The target was a kinase domain-containing protein from Helotiales.

Target sequence: MSYNVYLIDRFGLPRNHHIIFVETHENGNGTGFVYQVTGSTQTGMEHEHKSTQRPEDSASFAGLKKFLGTVSHENYSSVASVVDGIPPPKKQFDGPRRIAPKEPVRRCQEWTQEAIEALMERGVLDTSAEEIISA

Starting nanobody, numbered sequentially along its chain: AVQLQASGGGFVQPGGSLRLSCAASGFRFNLGNMGWFRQAPGKEREFVSSISWLLGITNYADSVKGRFTISRDNSKNTVYLQMNSLRAEDTATYYCAKSRIIGGRREWIYWGQGTQVTVSS

In silico complex, binder last:
Amino acid sequence: MSYNVYLIDRFGLPRNHHIIFVETHENGNGTGFVYQVTGSTQTGMEHEHKSTQRPEDSASFAGLKKFLGTVSHENYSSVASVVDGIPPPKKQFDGPRRIAPKEPVRRCQEWTQEAIEALMERGVLDTSAEEIISA
Amino acid sequence: AVQLQASGGGFVQPGGSLRLSCAASGFRFNLGNMGWFRQAPGKEREFVSSISWLLGITNYADSVKGRFTISRDNSKNTVYLQMNSLRAEDTATYYCAKSRIIGGRREWIYWGQGTQVTVSS
């Protein structure tokens, strides 16, 4: 058996916030666990994992629930360790000023995609249907 | 092996426009961002722009924001850099690159040969 994995967005500025959602149904149909970074580029961000209600029932849901693939029950315990291996975005602004202006800005969306890439690279997130179609 | 072929460089007057292309080939199952870097003579190579393969998330160096636009065509494994309002300081060799996540970090490991952009009156 496996869990469906989705990319979810939540309202945010200047861009919506992204999270990785594993639909485990652990607290009811459509519930599961989220993996994200929280905080800001003014203070630095941190990893967060937590259980959640259905993402589409949250008041902050911004409308994106994109299917990414599946994680097996056997590999589910590896999700946290893989995403925690991707450092959260550091402090990048001092007020309005960029600390390292020649480097690309790295926020929660960048981290989220890096984490998804790592899950796919490690074979924890199975995208076989997407992979077959894309190849 | 991954191969990157950059093209579209040339000679242009200040205020002009150019469009660079980078065709990627030689990968089967591949993850990572595509990006553009540039290097002027006597300077270190610097980041210009990137776009993700899955989500289309874009990033730009502050020096090019509002003037350059990165885009992609996934069906052709090709990224584009539309460069508008070009300035003399944009003169450089432009390199296409592709990244992977290695050891929890994004590493730019595949590089094209580069295409020359010269902005001069």

All structures and outcomes here were computed, and none was confirmed by experiment.

## Trial 1: positions 31 and 101

Given L to A at position 31 and I to Y at position 101, the nanobody's predicted binding dropped sharply. In CDR1, L31 had rested on target M120, while I101 in CDR3 had lain against target E114 and E117. The variant could not be placed reliably, and neither swap could be blamed alone. The starting sequence remained the working design.

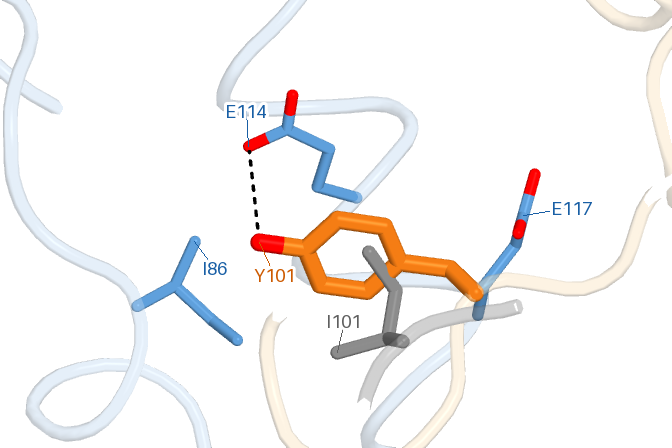
I to Y at position 101 is shown with the old side chain gray, the new one orange, and target I86, E114 and E117 blue. The close-ups each come from a single predicted structure, whose polar contacts are dashed; the discussion ignores those that don't recur across predictions.

## Trial 2: position 106

What happened with R to Y at position 106 was that modelled binding fell steeply. This CDR3 arginine had formed a salt bridge with target E117, and the variant found no dependable pose. Positive charge probably suited this acidic helix, and R106 stayed.

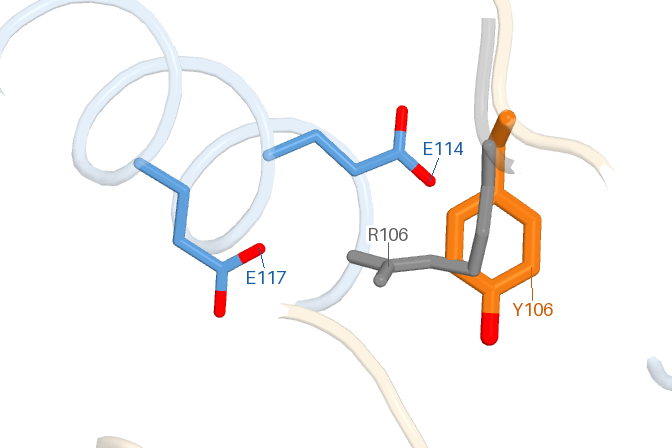
R to Y at position 106 is shown beside target E114 and E117.

## Trial 3: positions 54 and 55

Swapping L to F at position 54 and L to Q at position 55 badly hurt predicted binding. In CDR2, L54 had only grazed the target, whereas L55 had packed against target L7 and Q113. No convincing complex emerged, perhaps because of added bulk or lost hydrophobic contact. Both swaps were discarded.

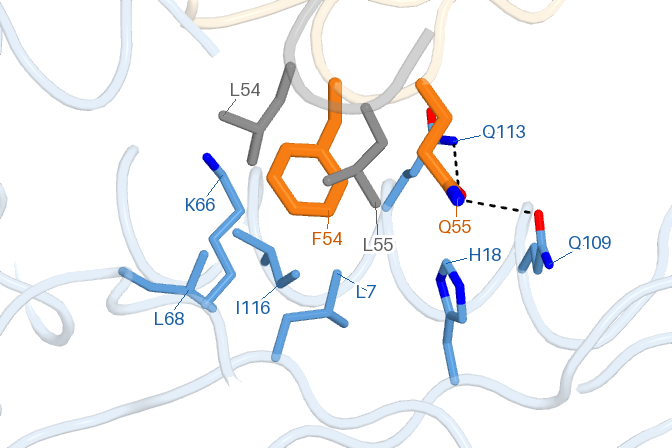
L to F at position 54 and L to Q at position 55 appear among target residues including L7, L68, Q113 and I116.

## Trial 4: positions 100 and 106

Computed binding, given R to H at position 100 and R to Y at position 106, dropped. The arginines' salt bridges to target E121 and E117 disappeared, leaving H100 brushing target E121 and Y106 lying on target E114. Lost charge pairing was a likely cause, although the contacts did not explain why this pair cost less than the tyrosine alone. Both arginines were retained.

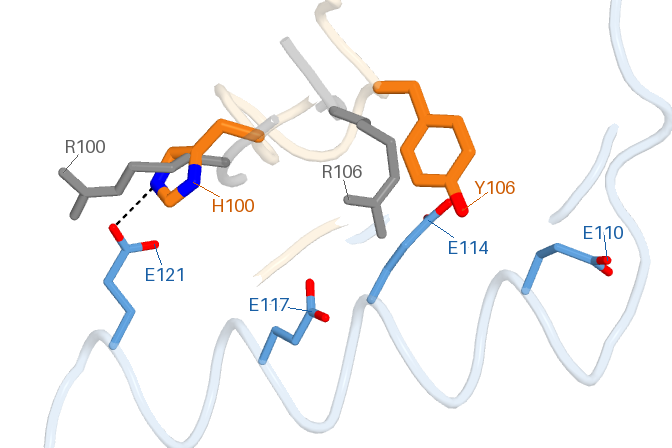
R to H at position 100 and R to Y at position 106 appear with target E110, E114, E117 and E121.

## Trial 5: positions 32 and 33

With G to A at position 32 and N to G at position 33, predicted binding went down. Neither new residue held a steady contact, and binder N33 and S52 both lost hydrogen bonds to target Q113. New contacts, including a hydrogen bond from binder W53 to target E117, apparently did not compensate. The pair was set aside.

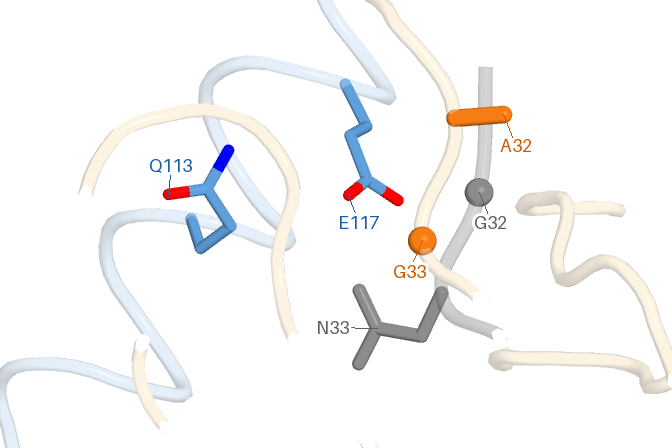
G to A at position 32 and N to G at position 33 appear near target Q113 and E117.

## Trial 6: positions 53 and 101

Swapping W to L at position 53 and I to L at position 101 helped predicted binding. Locally little changed: position 53 lost a faint contact with target Q113, and L101 lay on target E114 and E117 as isoleucine had.

The binder shifted, however. Its G32 backbone gained a hydrogen bond to target E117 and its L54 settled on target Q113 and I116, while its N33 and S52 lost their hydrogen bonds to Q113. This reseating may have produced the gain, which could not be assigned to either swap. Both entered the working design.

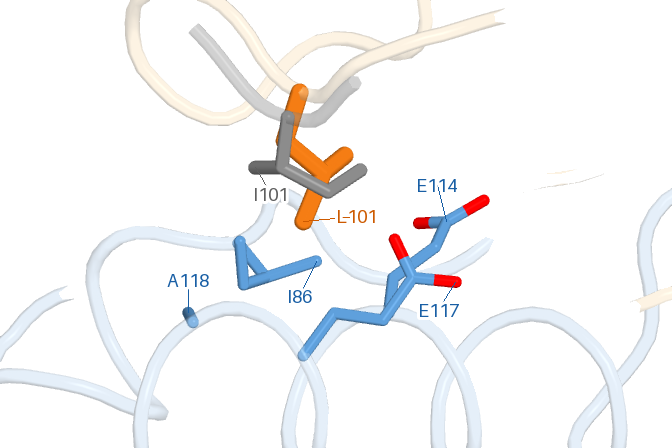
I to L at position 101 is shown with target I86, E114, E117 and A118.

## Trial 7: positions 55 and 58

Modelled binding, given L to K at position 55 and T to S at position 58, plunged. L55 had packed against target L7 and Q113, and the backbones of binder L55 and T58 had hydrogen-bonded to target Q113 and R15, respectively. No reliable pose remained, possibly because lysine brought charge against a hydrophobic neighbour. Neither swap was kept.

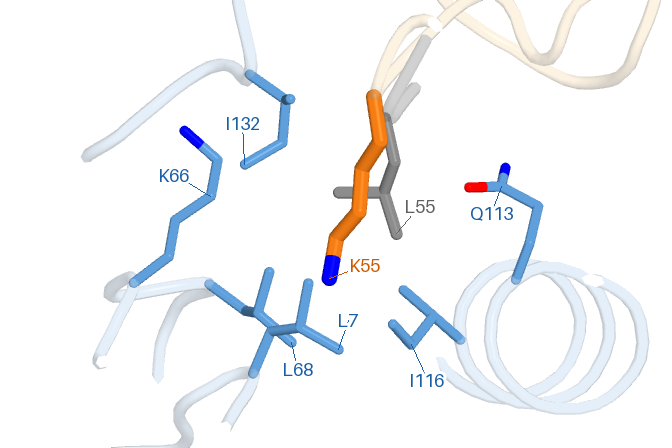
L to K at position 55 is overlaid on the earlier design's pose, near target L7, K66, L68 and Q113.

## Trial 8: positions 101 and 104

What followed L to R at position 101 and G to V at position 104 was a large fall in predicted binding. R101 left target E114 and E117 for A118 and a salt bridge with E121, but also approached the target's positive R122. V104 pressed on target P87, which glycine had only skimmed. The pose moved and binder L54 lost packing, so repulsion and displacement may have outweighed the new bridge. The working design was unchanged.

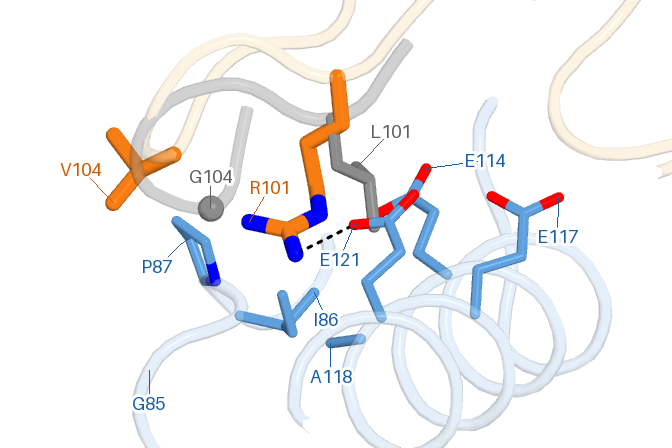
L to R at position 101 and G to V at position 104 appear with target residues including P87, A118 and E121.

## Trial 9: positions 55 and 57

Swapping L to I at position 55 and I to E at position 57 severely hurt computed binding. In a shifted pose, I55 met target H18 instead of L7 and Q113. E57 barely reached target R15, whereas isoleucine had rested on target Q109. CDR2 seemed to have lost its seat, through either swap or both, and they were dropped.

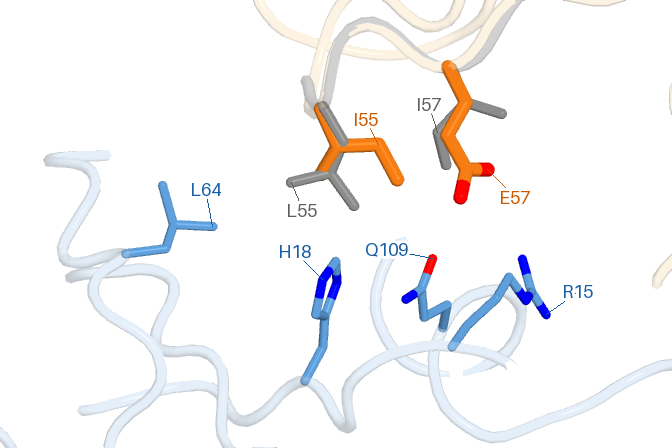
L to I at position 55 and I to E at position 57 appear near target R15, H18, L64 and Q109, with the old binder overlaid on the new pose.

## Trial 10: position 30

Predicted binding, given N to F at position 30, rose. The asparagine had made no lasting contact, but phenylalanine reached target A129 and I133. Binder L54 also gained target A129, and binder S52 recovered its hydrogen bond to target Q113. The ring probably helped by covering an unused hydrophobic patch, and F30 joined the working design.

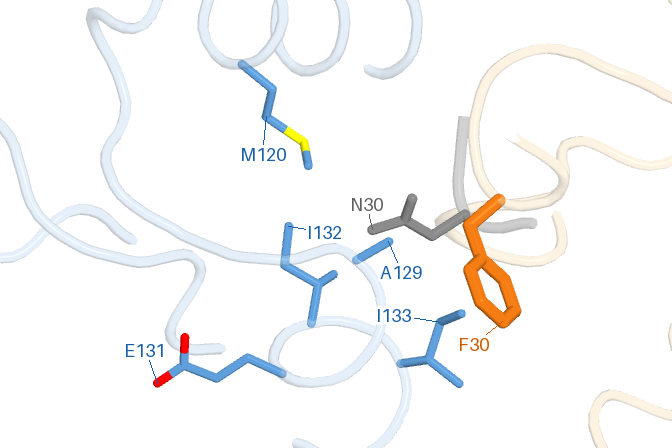
N to F at position 30 is shown with target M120, A129, E131, I132 and I133.

## Trial 11: position 57

What happened with I to V at position 57 was that modelled binding went down. Valine, one carbon smaller, kept the contact with target Q109 and added E110, while binder L101 gained target E117. These contacts did not explain the loss. I57 stayed.

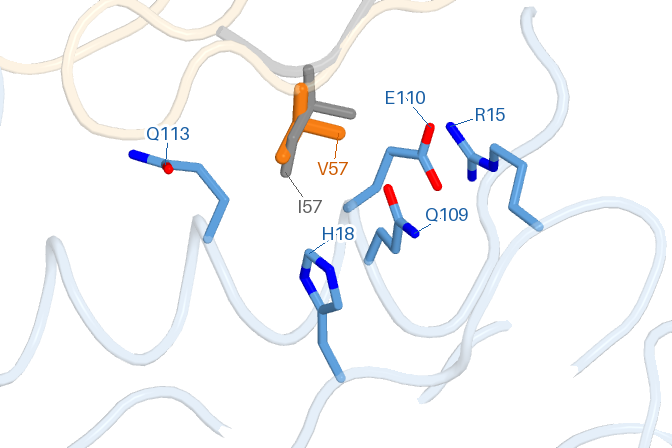
I to V at position 57 is shown with target R15, H18, Q109, E110 and Q113.

## Trial 12: position 104

The G to F swap at position 104 greatly hurt predicted binding. Glycine had skimmed target G85, I86 and P87, and the ring now lay against the first two, while binder L54 lost target A129. Perhaps CDR3 depended on glycine's small size or backbone freedom here. G104 was retained.

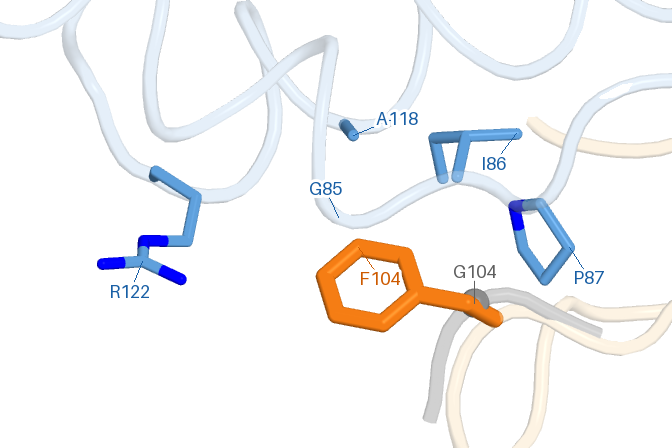
G to F at position 104 is shown with target G85, I86, P87, A118 and R122.

## Trial 13: positions 101 and 104

Computed binding, given L to F at position 101 and G to D at position 104, dropped steeply. Position 101 traded target E114 for I86, and D104 only brushed target G85 and P87. Leaving E114 or losing glycine could each have contributed, and neither swap was carried forward.

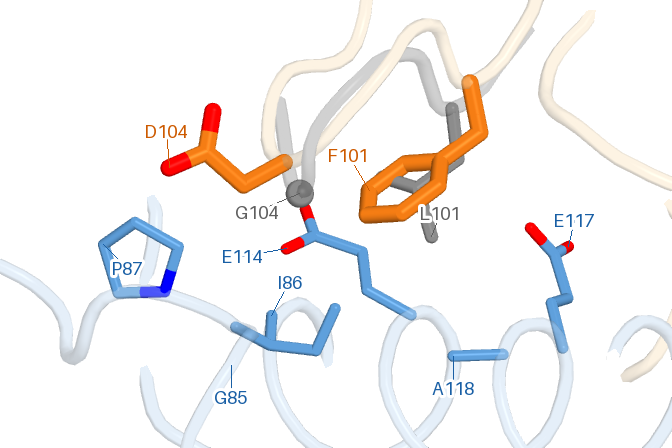
L to F at position 101 and G to D at position 104 appear with target residues including G85, I86, P87 and E114.

## Trial 14: position 54

With L to S at position 54, predicted binding went far down. By now L54 had nestled against target M120, A129 and I132, whereas serine merely grazed target Q113 and E117. Binder S52 and L55 also lost hydrogen bonds to Q113, though binder N33 regained one. Serine was probably too small and polar for the hydrophobic patch, and leucine stayed.

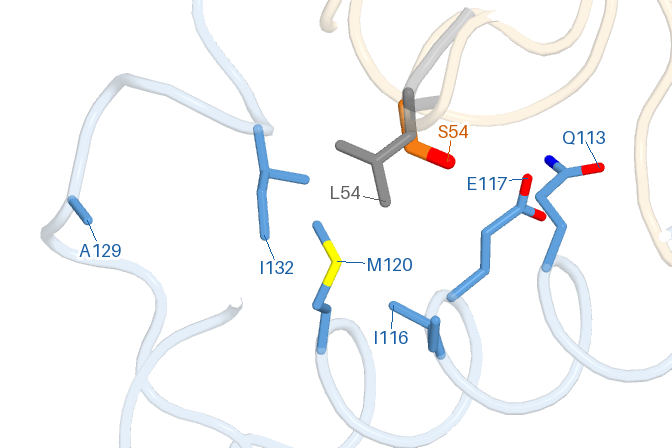
L to S at position 54 is shown with target Q113, I116, E117, M120, A129 and I132.

## Trial 15: position 55

The L to H swap at position 55 badly hurt modelled binding. Leucine had supplied packing on target L7 and Q113 and a backbone hydrogen bond to the latter, while the variant could not be confidently placed. Alongside the earlier paired swaps, this suggested that both leucine's hydrophobicity and its shape mattered. The swap was rejected.

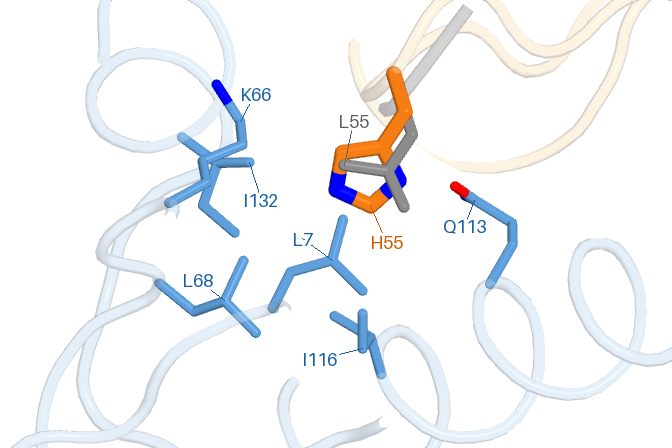
L to H at position 55 is overlaid on the earlier design's pose, near target L7, L68, Q113 and I116.

## Trial 16: position 52

Predicted binding, given S to Y at position 52, rose. Serine had engaged only target Q113, but tyrosine stretched across E110, Q113 and E114 and hydrogen-bonded to E114. The backbones of binder G32 and L54 gained hydrogen bonds to target Q113, although L54 left target M120, and binder N59 switched its bond from target V105 to E110. A broad ring with a polar tip seemed to suit this helix, and Y52 was kept.

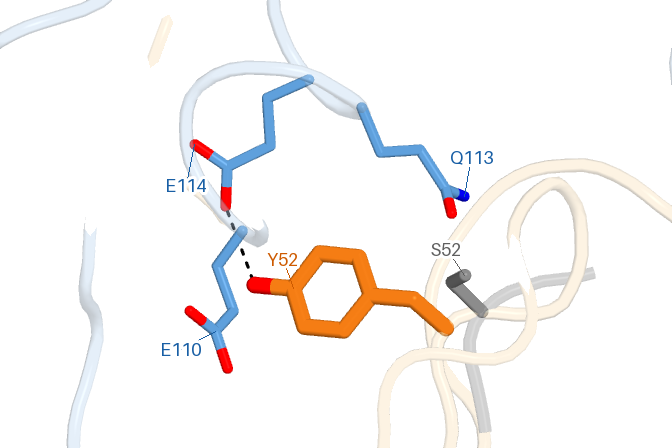
S to Y at position 52 is shown with target E110, Q113 and E114.

## What the predictions favored

The best design combined N to F at position 30, S to Y at position 52, W to L at position 53 and I to L at position 101. Its interface was confidently modelled, and its predicted binding far exceeded that of the start.

Final sequence: AVQLQASGGGFVQPGGSLRLSCAASGFRFFLGNMGWFRQAPGKEREFVSSIYLLLGITNYADSVKGRFTISRDNSKNTVYLQMNSLRAEDTATYYCAKSRLIGGRREWIYWGQGTQVTVSS

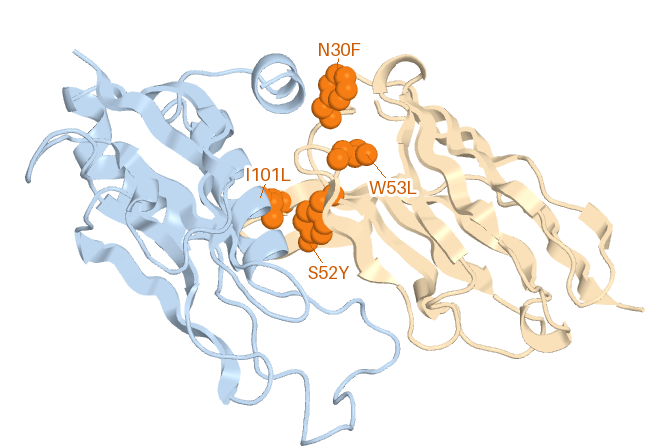
The whole final complex is shown with the target pale blue, the binder pale orange and the side chains that differ from the start as orange spheres.

The predictions favored hydrophobic side chains over the target's nonpolar surface: binder F30 on target A129 and I133, L31 on target M120, L54 on target A129 and I132, and L55 on target L7. Framework F47, never varied, rested on target P104.

Along the target's polar helix, they favored packing combined with hydrogen bonds and complementary charge. Target Q113 bonded to the backbones of binder G32, L54 and L55. Target E114 met tyrosine at binder position 52, leucine at 101 and arginine at 106, whose salt bridge had originally been with target E117. Isoleucine was preferred to valine at binder position 57.

The predictions argued against polar replacements for binder L54 and L55, removing the charge at 106, and putting anything larger than glycine at 104. Aromatic or positive residues at 101 also fared poorly, though only in paired swaps. Extra contacts alone did not ensure better predicted binding, and the favored additions reached new surface while keeping CDR2 seated.